# Shaping a minibinder against a KTSC domain-containing protein

The target is a KTSC domain-containing protein from Pseudomonadota, or possibly one domain of it: MDITTQSVSDTAAIHIKGPDGNYLYDDGKPVRIIVHGPASSVFAELEDRQANRAVKRLNDNDGRPNVAPIAQREAEVADDLASITVAFENLDYPPAAEKHGKDLFRALYADKKLGFIGVQIQKALRDWGNFKGASTVS

The starting design is a helical minibinder of 66 residues: SSAKELLALVTPEELSDFAHYLMPLYWELEDIHARDGEEAERFYDEMEAAMKAFLQTRMEERRRAQ

Here is the predicted structure of the unmutated complex.
């Protein structure tokens, strides 16, 4: 087997499930979020930022580990997921209709009533198979 | 020495290695804390000990390579 046939793409479109576990469609079109995957430079930059955040938290707490307040951790997750999000497909978020790009993505990921979306993206990022042969073609 | 004091003594390369070592420990701490806050208190001390051992080991390796 030529191992390069198993190479992954930098991005993938993740088909979103509703809270009941059923895939979401908008007028027959799949509701999807396009994300940078684990082989991408954008994802590597995120990992570096997360590592630096962890060290800074230790330094700010006299070298002792601690768990940040839940609101802070939720904001960090929303920002991190937004930083690796490329686009929404067939997915509207009216509460932030005036926002674009990362600001729109962060607003969606910070919405606690839609928390099931961010969980799916986090799981998808840990499964390299989601990025095999996949790409977001505009 | 405390973990804070050890962090002041590491090279940028050692700090980067430590940061990547630290991330899964923080994820485990957050999981334990969500499940059992009292168990998390014991894990804080274990985590601090592990962090100090990692940093000391990397500094010892650097000294031996000199």
């Amino acid at each position: 087997m030529d191992i390069t046939t198993q190479s992954v793409s930098d991005t993938a479109a993740i088909h979103i499930k509703g809270p009941d576990g059923n895939y979401l469609y908008d007028d027959g079109k799949p509701v999807r979020i396009i994300v940078h995957g684990p082989a991408s430079s954008v994802f590597a930059e995120l990992e570096d930022r997360q590592a630096n955040r962890a060290v800074k938290r230790l330094n700010d707490n006299d070298g002792r580990p601690n768990v940040a307040p839940i609101a802070q951790r939720e904001a960090e997750v929303a920002d991190d997921l937004a930083s690796i999000t490329v686009a929404f497909e067939n997915l509207d978020y009216p509460p932030a209709a005036e926002k674009h790009g990362k600001d729109l993505f962060r607003a969606l990921y910070a919405d606690k009533k839609l928390g099931f979306i961010g969980v799916q993206i986090q799981k998808a990022l840990r499964d390299w198979g989601n990025f095999k042969g996949a790409s977001t073609v505009s | 020495s405390s973990a804070k004091e050890l962090l002041a003594l590491v090279t940028p390369e050692e700090l980067s290695d430590f940061a990547h070592y630290l991330m899964p420990l923080y994820w485990e701490l957050e999981d334990i804390h969500a499940r059992d806050g009292e168990e998390a208190e014991r894990f804080y001390d274990e985590m601090e000990a592990a962090m100090k051992a990692f940093l000391q080991t990397r500094m010892e390796e650097r000294r031996r390579a000199q």

The site comprises a target helix running from Glu47 to Asn59, the loop from Asp62 to Val67, and Arg73 beyond it. Small and hydrophobic side chains lie among charged and polar ones. All structures and outcomes described here are computed predictions, and none has been measured. Each mutant is made from, and compared with, the best design so far, called the working design.

## Binder helices 2 and 3

Glu48→Lys, in binder helix 3, ranks worse than the start and is dropped. It reverses a charge, but neither version is placed reliably on the target, so contacts cannot explain the result.

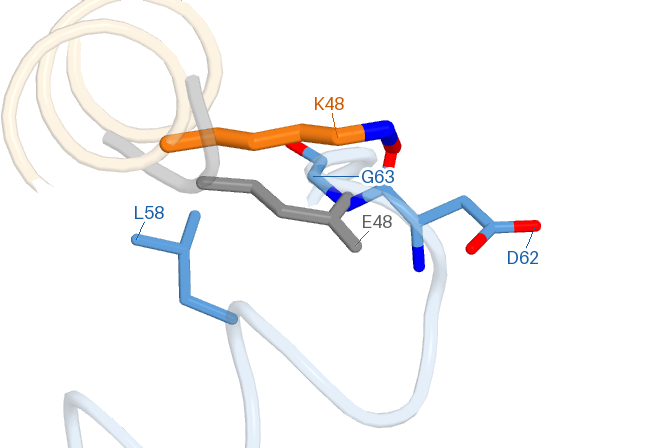
Glu48→Lys, with the old binder laid onto the new pose, showing the old side chain in gray, the new in orange, and target Leu58, Asp62 and Gly63 in blue. These views use one predicted model apiece and draw its polar contacts as dashes; the discussion ignores those that don't recur across predictions.

Met23→Val, in helix 2, is predicted to boost binding and enters the working design. The binder now takes a defined position, with Val23 against target Gln50 and Ala51. A compact side chain may let the two helices meet more easily than a long methionine does.

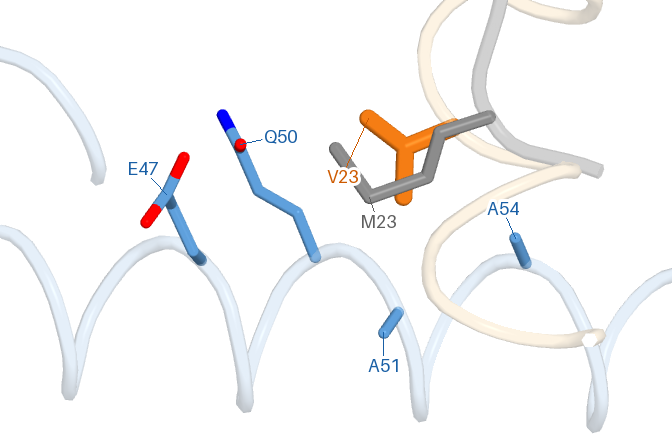
Met23→Val beside target Glu47, Gln50, Ala51 and Ala54.

Ala19→Gly, one turn away, ranks far better and is kept. Alanine rests on target Ala51, whereas glycine only grazes Ala51, Ala54 and Val55, and binder Val23 also loses its contact with that Ala51. The likely benefit is clearance: removing a methyl group may help the helices settle together.

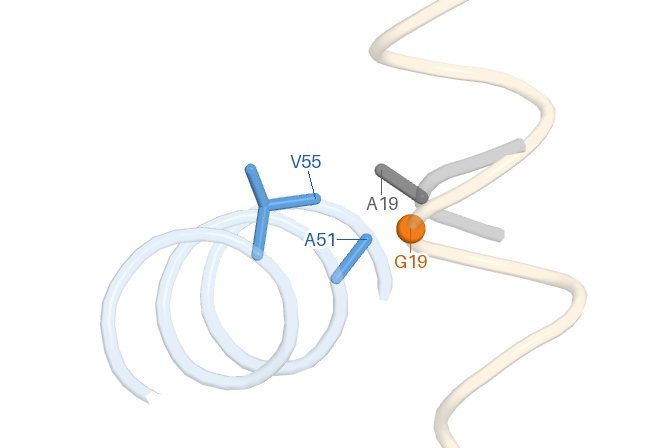
Ala19→Gly opposite target Ala51 and Val55.

## Where helix 2 meets the target's helix and loop

Tyr26→Ile is expected to give a weaker binder, so tyrosine stays. Its ring spans target Ala54, Arg57 and Pro65, while isoleucine reaches only Ala54. Binder Trp27 picks up target Gln50, but binder Leu22 and Tyr44 lose target Val55 and Asn66, respectively.

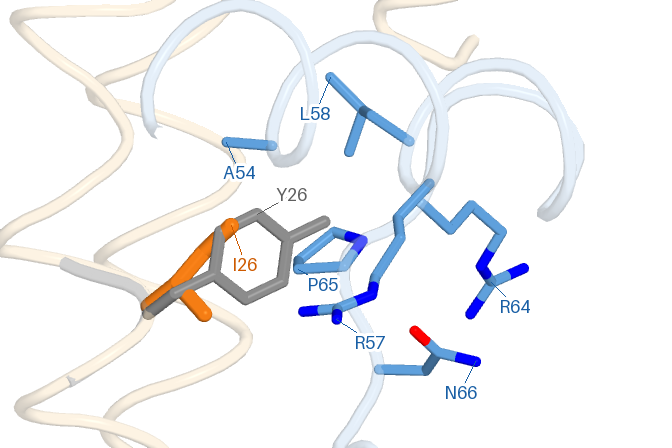
Tyr26→Ile among target Ala54, Arg57, Leu58 and Pro65.

Leu29→Phe is predicted to diminish binding sharply and is discarded. Leucine meets target Val67, and phenylalanine adds Pro65 and Asn66. Yet binder Leu22, Tyr44 and Glu48 lose target Val55, Asn66 and Pro65, respectively, suggesting that the ring makes room by displacing other parts of the interface.

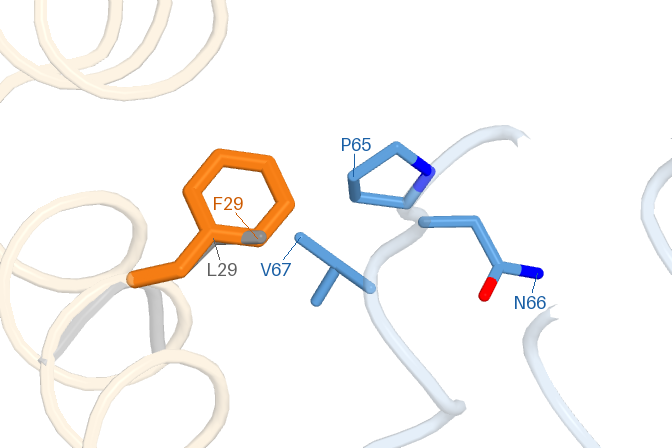
Leu29→Phe next to target Pro65, Asn66 and Val67.

Gly19→Leu ranks far worse, and glycine remains. The light contact with target Ala51, Ala54 and Val55 gives way to a binder with no reliable placement. Glycine outranks both alanine and leucine here, consistent with there being almost no space for a side chain.

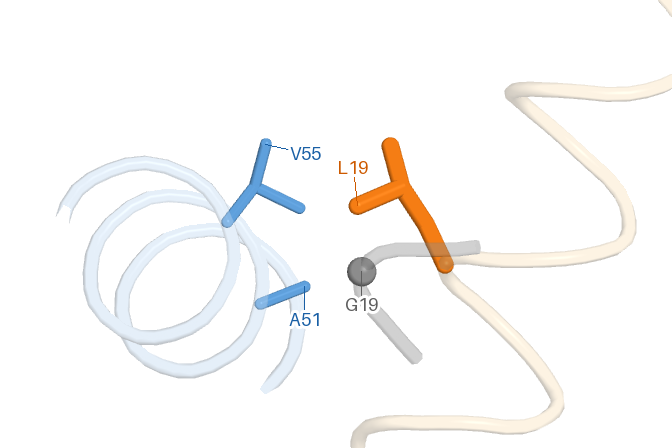
Gly19→Leu opposite target Ala51 and Val55.

Tyr26→Ser ranks worse and is set aside. Serine just brushes target Ala54, giving up Arg57 and Pro65. The shifts elsewhere seen with isoleucine recur, and binder Glu48 also loses target Pro65. Both replacements seem too short to stand in for the ring.

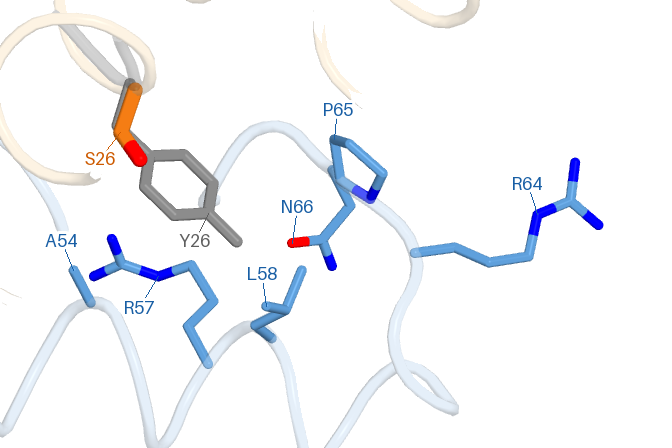
Tyr26→Ser among target Ala54, Arg57, Leu58 and Pro65.

## Around target Leu58

Leu7→Met + Tyr44→Lys, in helices 1 and 3, is expected to be a stronger binder, and both replacements are carried forward. Met7 lies against target Leu58 and Asn59, which leucine only skims. Lys44 keeps tyrosine's contact with target Pro65 but not Asn66. Binder Ala3 gains target Gly63, and binder Glu48 loses target Pro65. This mutant alone cannot show which replacement helps.

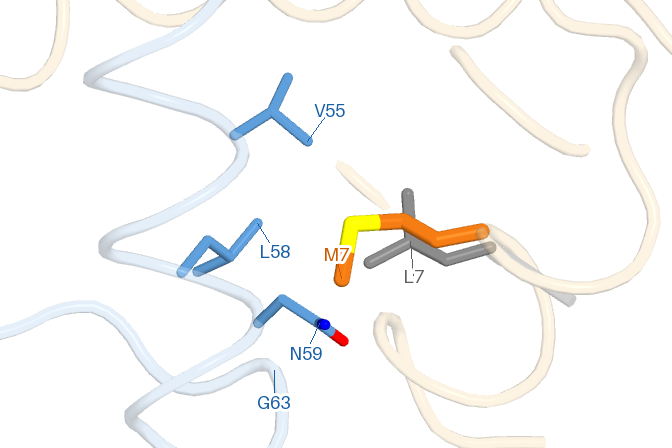
Leu7→Met near target Val55, Leu58, Asn59 and Gly63.

Met7→Leu ranks about the same, so Met7 stays. Leucine holds target Leu58 and lets go of Asn59 at no apparent cost. Because this reversal leaves Lys44 in place, it points to Tyr44→Lys as the source of the preceding gain, though the contacts do not show why.

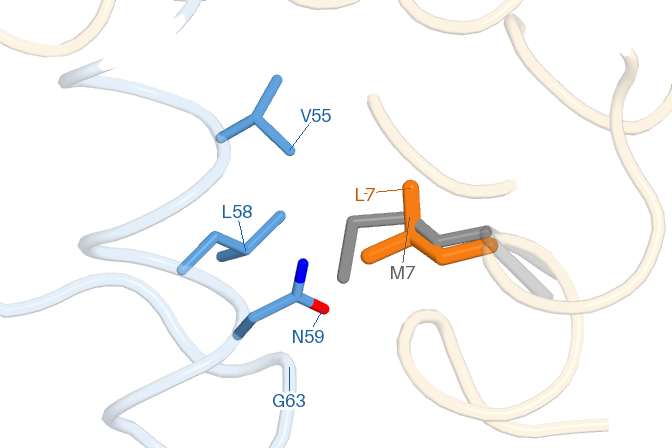
Met7→Leu near target Val55, Leu58, Asn59 and Gly63.

Phe18→Trp, in helix 2, is predicted to diminish binding greatly and is rejected. Either ring sits against target Leu58, so the contacts offer no explanation. The larger indole may be harder to accommodate.

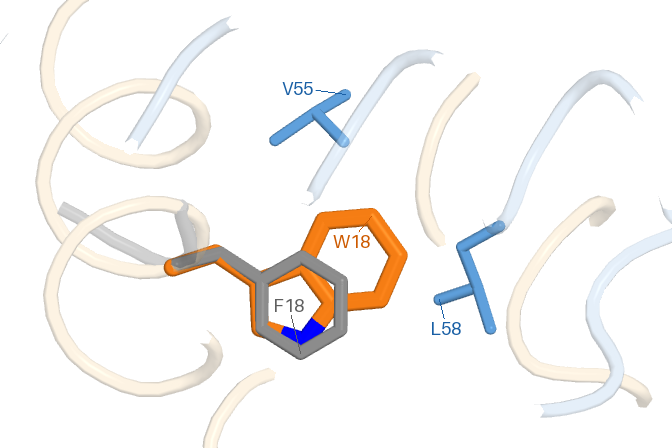
Phe18→Trp beside target Val55 and Leu58.

With Tyr26→Met, predicted binding is essentially unchanged, and tyrosine is retained. Methionine trades target Ala54 and Arg57 for Leu58, while binder Trp27 gains target Gln50. Set beside isoleucine and serine, which were tried in an earlier working design, this suggests that reach matters more than aromaticity.

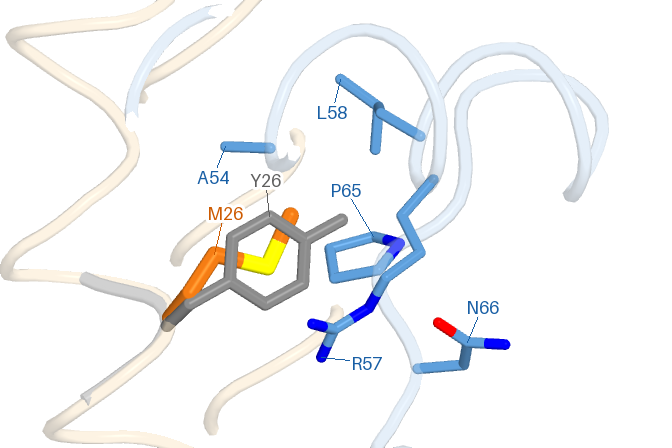
Tyr26→Met among target Ala54, Arg57, Leu58 and Pro65.

Met51→Ser, in helix 3, ranks better and joins the working design. Methionine presses on target Leu58 and Pro65, whereas serine scarcely reaches Leu58. Meanwhile, binder Lys4 meets target Asn59, binder Glu48 meets target Arg64, and binder Tyr26 forms a hydrogen bond to the backbone of target Leu58. Less bulk at one position plausibly lets all three helices fit better.

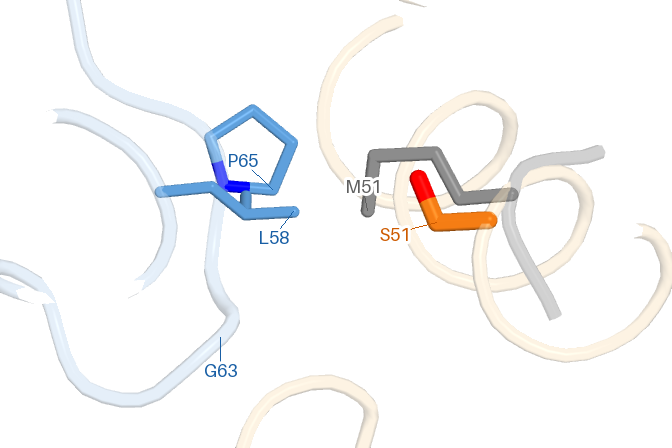
Met51→Ser facing target Leu58, Gly63 and Pro65.

## The target loop and the neighboring helical face

Glu48→Tyr leaves the ranking about level and is not adopted. Tyrosine keeps contact with target Arg64 and Pro65 and adds Gly63, but cannot form glutamate's salt bridge to Arg64. The bridge from binder Lys4 to target Asp62 also disappears. Broader packing may offset the lost charge pairs, or they may contribute little.

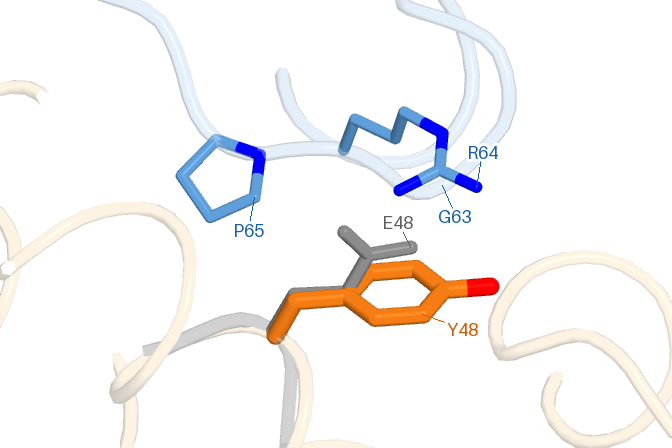
Glu48→Tyr alongside target Gly63, Arg64 and Pro65.

Leu29→Lys is expected to make a much weaker binder, so leucine stays. Lysine leaves target Val67 and finds no stable partner. Binder Tyr26 loses target Arg57 and its hydrogen bond to Leu58, and binder Glu30 loses its salt bridge to the same arginine. New contacts from binder Val23 and Glu41 to target Ala51 and Arg64, the latter a salt bridge, evidently do not compensate. Together with phenylalanine, this suggests that position 29 needs both hydrophobicity and moderate size.

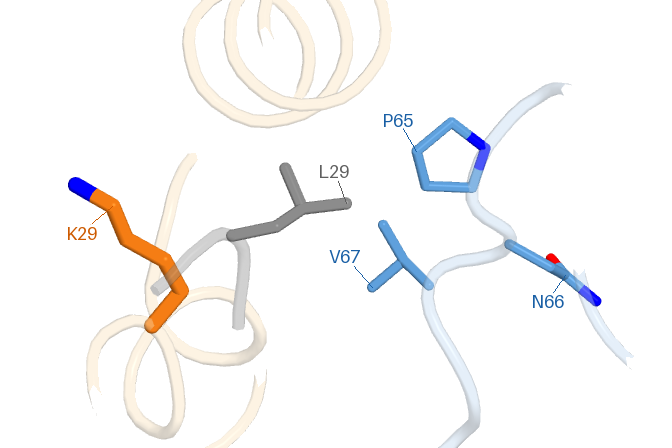
Leu29→Lys next to target Pro65, Asn66 and Val67.

Glu48→Leu ranks on a par with the working design, which keeps glutamate. Leucine retains target Pro65 but loses Arg64 altogether, so that salt bridge appears dispensable.

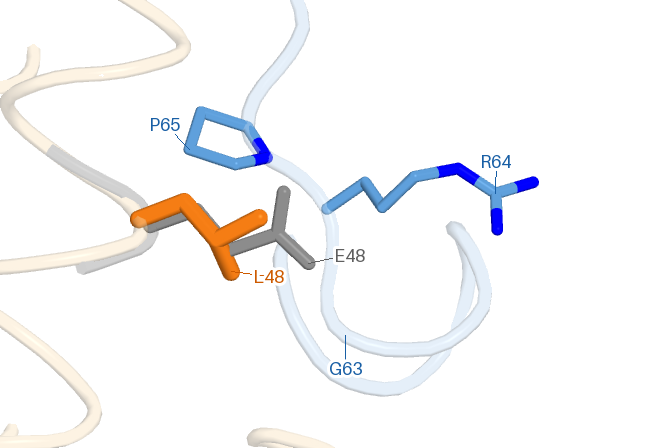
Glu48→Leu alongside target Gly63, Arg64 and Pro65.

Leu22→Phe + Met47→Glu, in helices 2 and 3, ranks far worse, and neither is kept. In the working design, Leu22 nestles among target Ala54, Val55 and Leu58, and binder Met47 covers target Pro65. The mutant cannot be positioned with confidence. Crowding by the ring, a charge on a nonpolar surface, or both could be responsible.

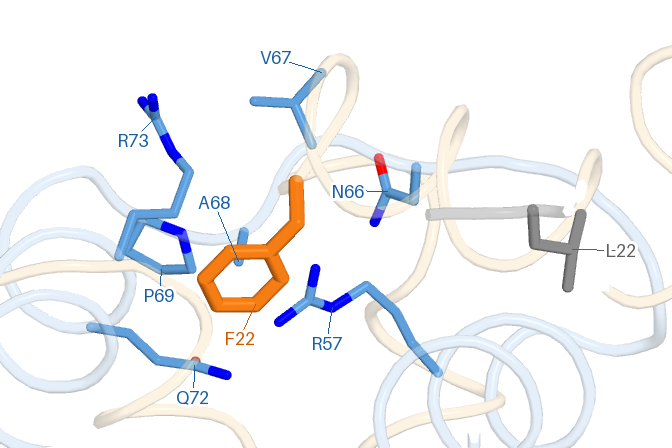
Leu22→Phe, with the mutant laid onto the earlier design's pose, shown with target residues including Arg57, Asn66, Val67 and Arg73.

Glu48→Asp is predicted to leave binding much the same, and glutamate again remains. The shorter acid loses target Arg64 and makes only glancing contact with Gly63 and Pro65. Aromatic, aliphatic and acidic side chains all seem acceptable here.

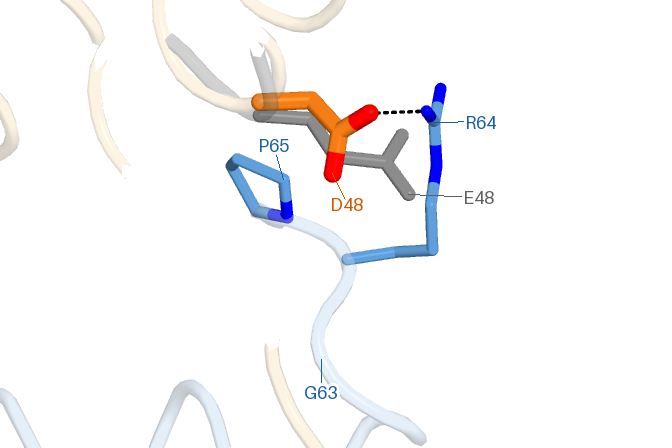
Glu48→Asp alongside target Gly63, Arg64 and Pro65.

His20→Trp + Leu29→Ile, both in helix 2, is expected to be a far weaker binder and is dropped. Tryptophan keeps target Glu47 and Ala51 but loses histidine's packing and hydrogen bond with Asp48. Isoleucine contacts target Pro65 instead of Val67. Binder Val23 gains target Ala51 and binder Glu41 pairs with target Arg64, while binder Glu48 loses target Pro65. Either replacement could account for the decline.

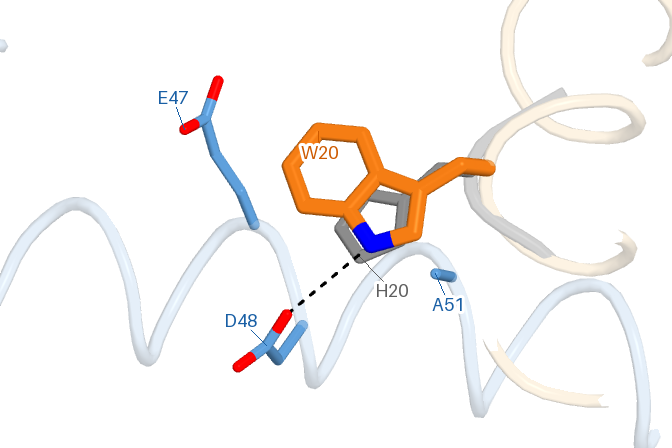
His20→Trp facing target Glu47, Asp48 and Ala51.

## The interface as a whole

The best design carries Leu7→Met + Ala19→Gly + Met23→Val + Tyr44→Lys + Met51→Ser and ranks far better than the start, with a confidently predicted interface.

Its sequence is: SSAKELMALVTPEELSDFGHYLVPLYWELEDIHARDGEEAERFKDEMEAASKAFLQTRMEERRRAQ

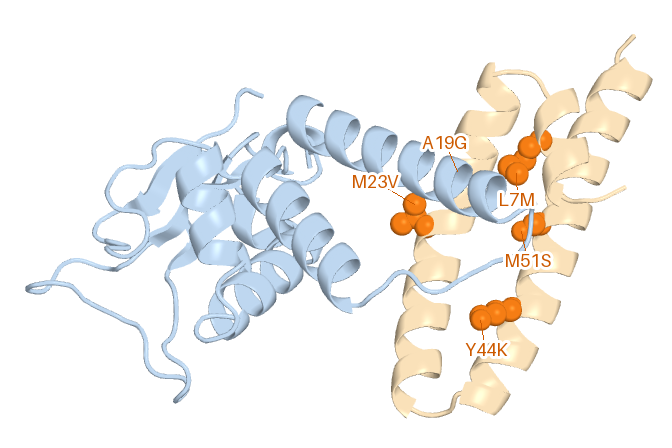
The final complex, with the target in pale blue, the binder in pale orange and the side chains that differ from the start as orange spheres.

The predictions favor a close-fitting hydrophobic face on binder helix 2. Leu15, Phe18 and Leu22 together cover target Ala54, Val55 and Leu58, while binder Leu29 and His33 meet target Val67. Position 26 appears to need a long side chain, such as tyrosine or methionine. Leaving space also counts, with glycine favored at binder position 19, valine at 23 and serine at 51.

Around this core, methionine or leucine at binder position 7 meets target Leu58, and binder Lys44 and Met47 rest on target Pro65. Binder Lys4, His20 and Glu30 make polar links to target Asp62, Asp48 and Arg57, respectively, though none is tested alone. Binder position 48 is tolerant, with only lysine ranking worse, and that in the starting design.

The predictions argue against bulk at binder position 19, tryptophan at 18, short side chains at 26, and phenylalanine or lysine at 29. They also disfavor the pairs Phe22 with Glu47 and Trp20 with Ile29. On this target, modelled binding seems to benefit more from side chains sized to the available space than from larger ones that touch more of the surface.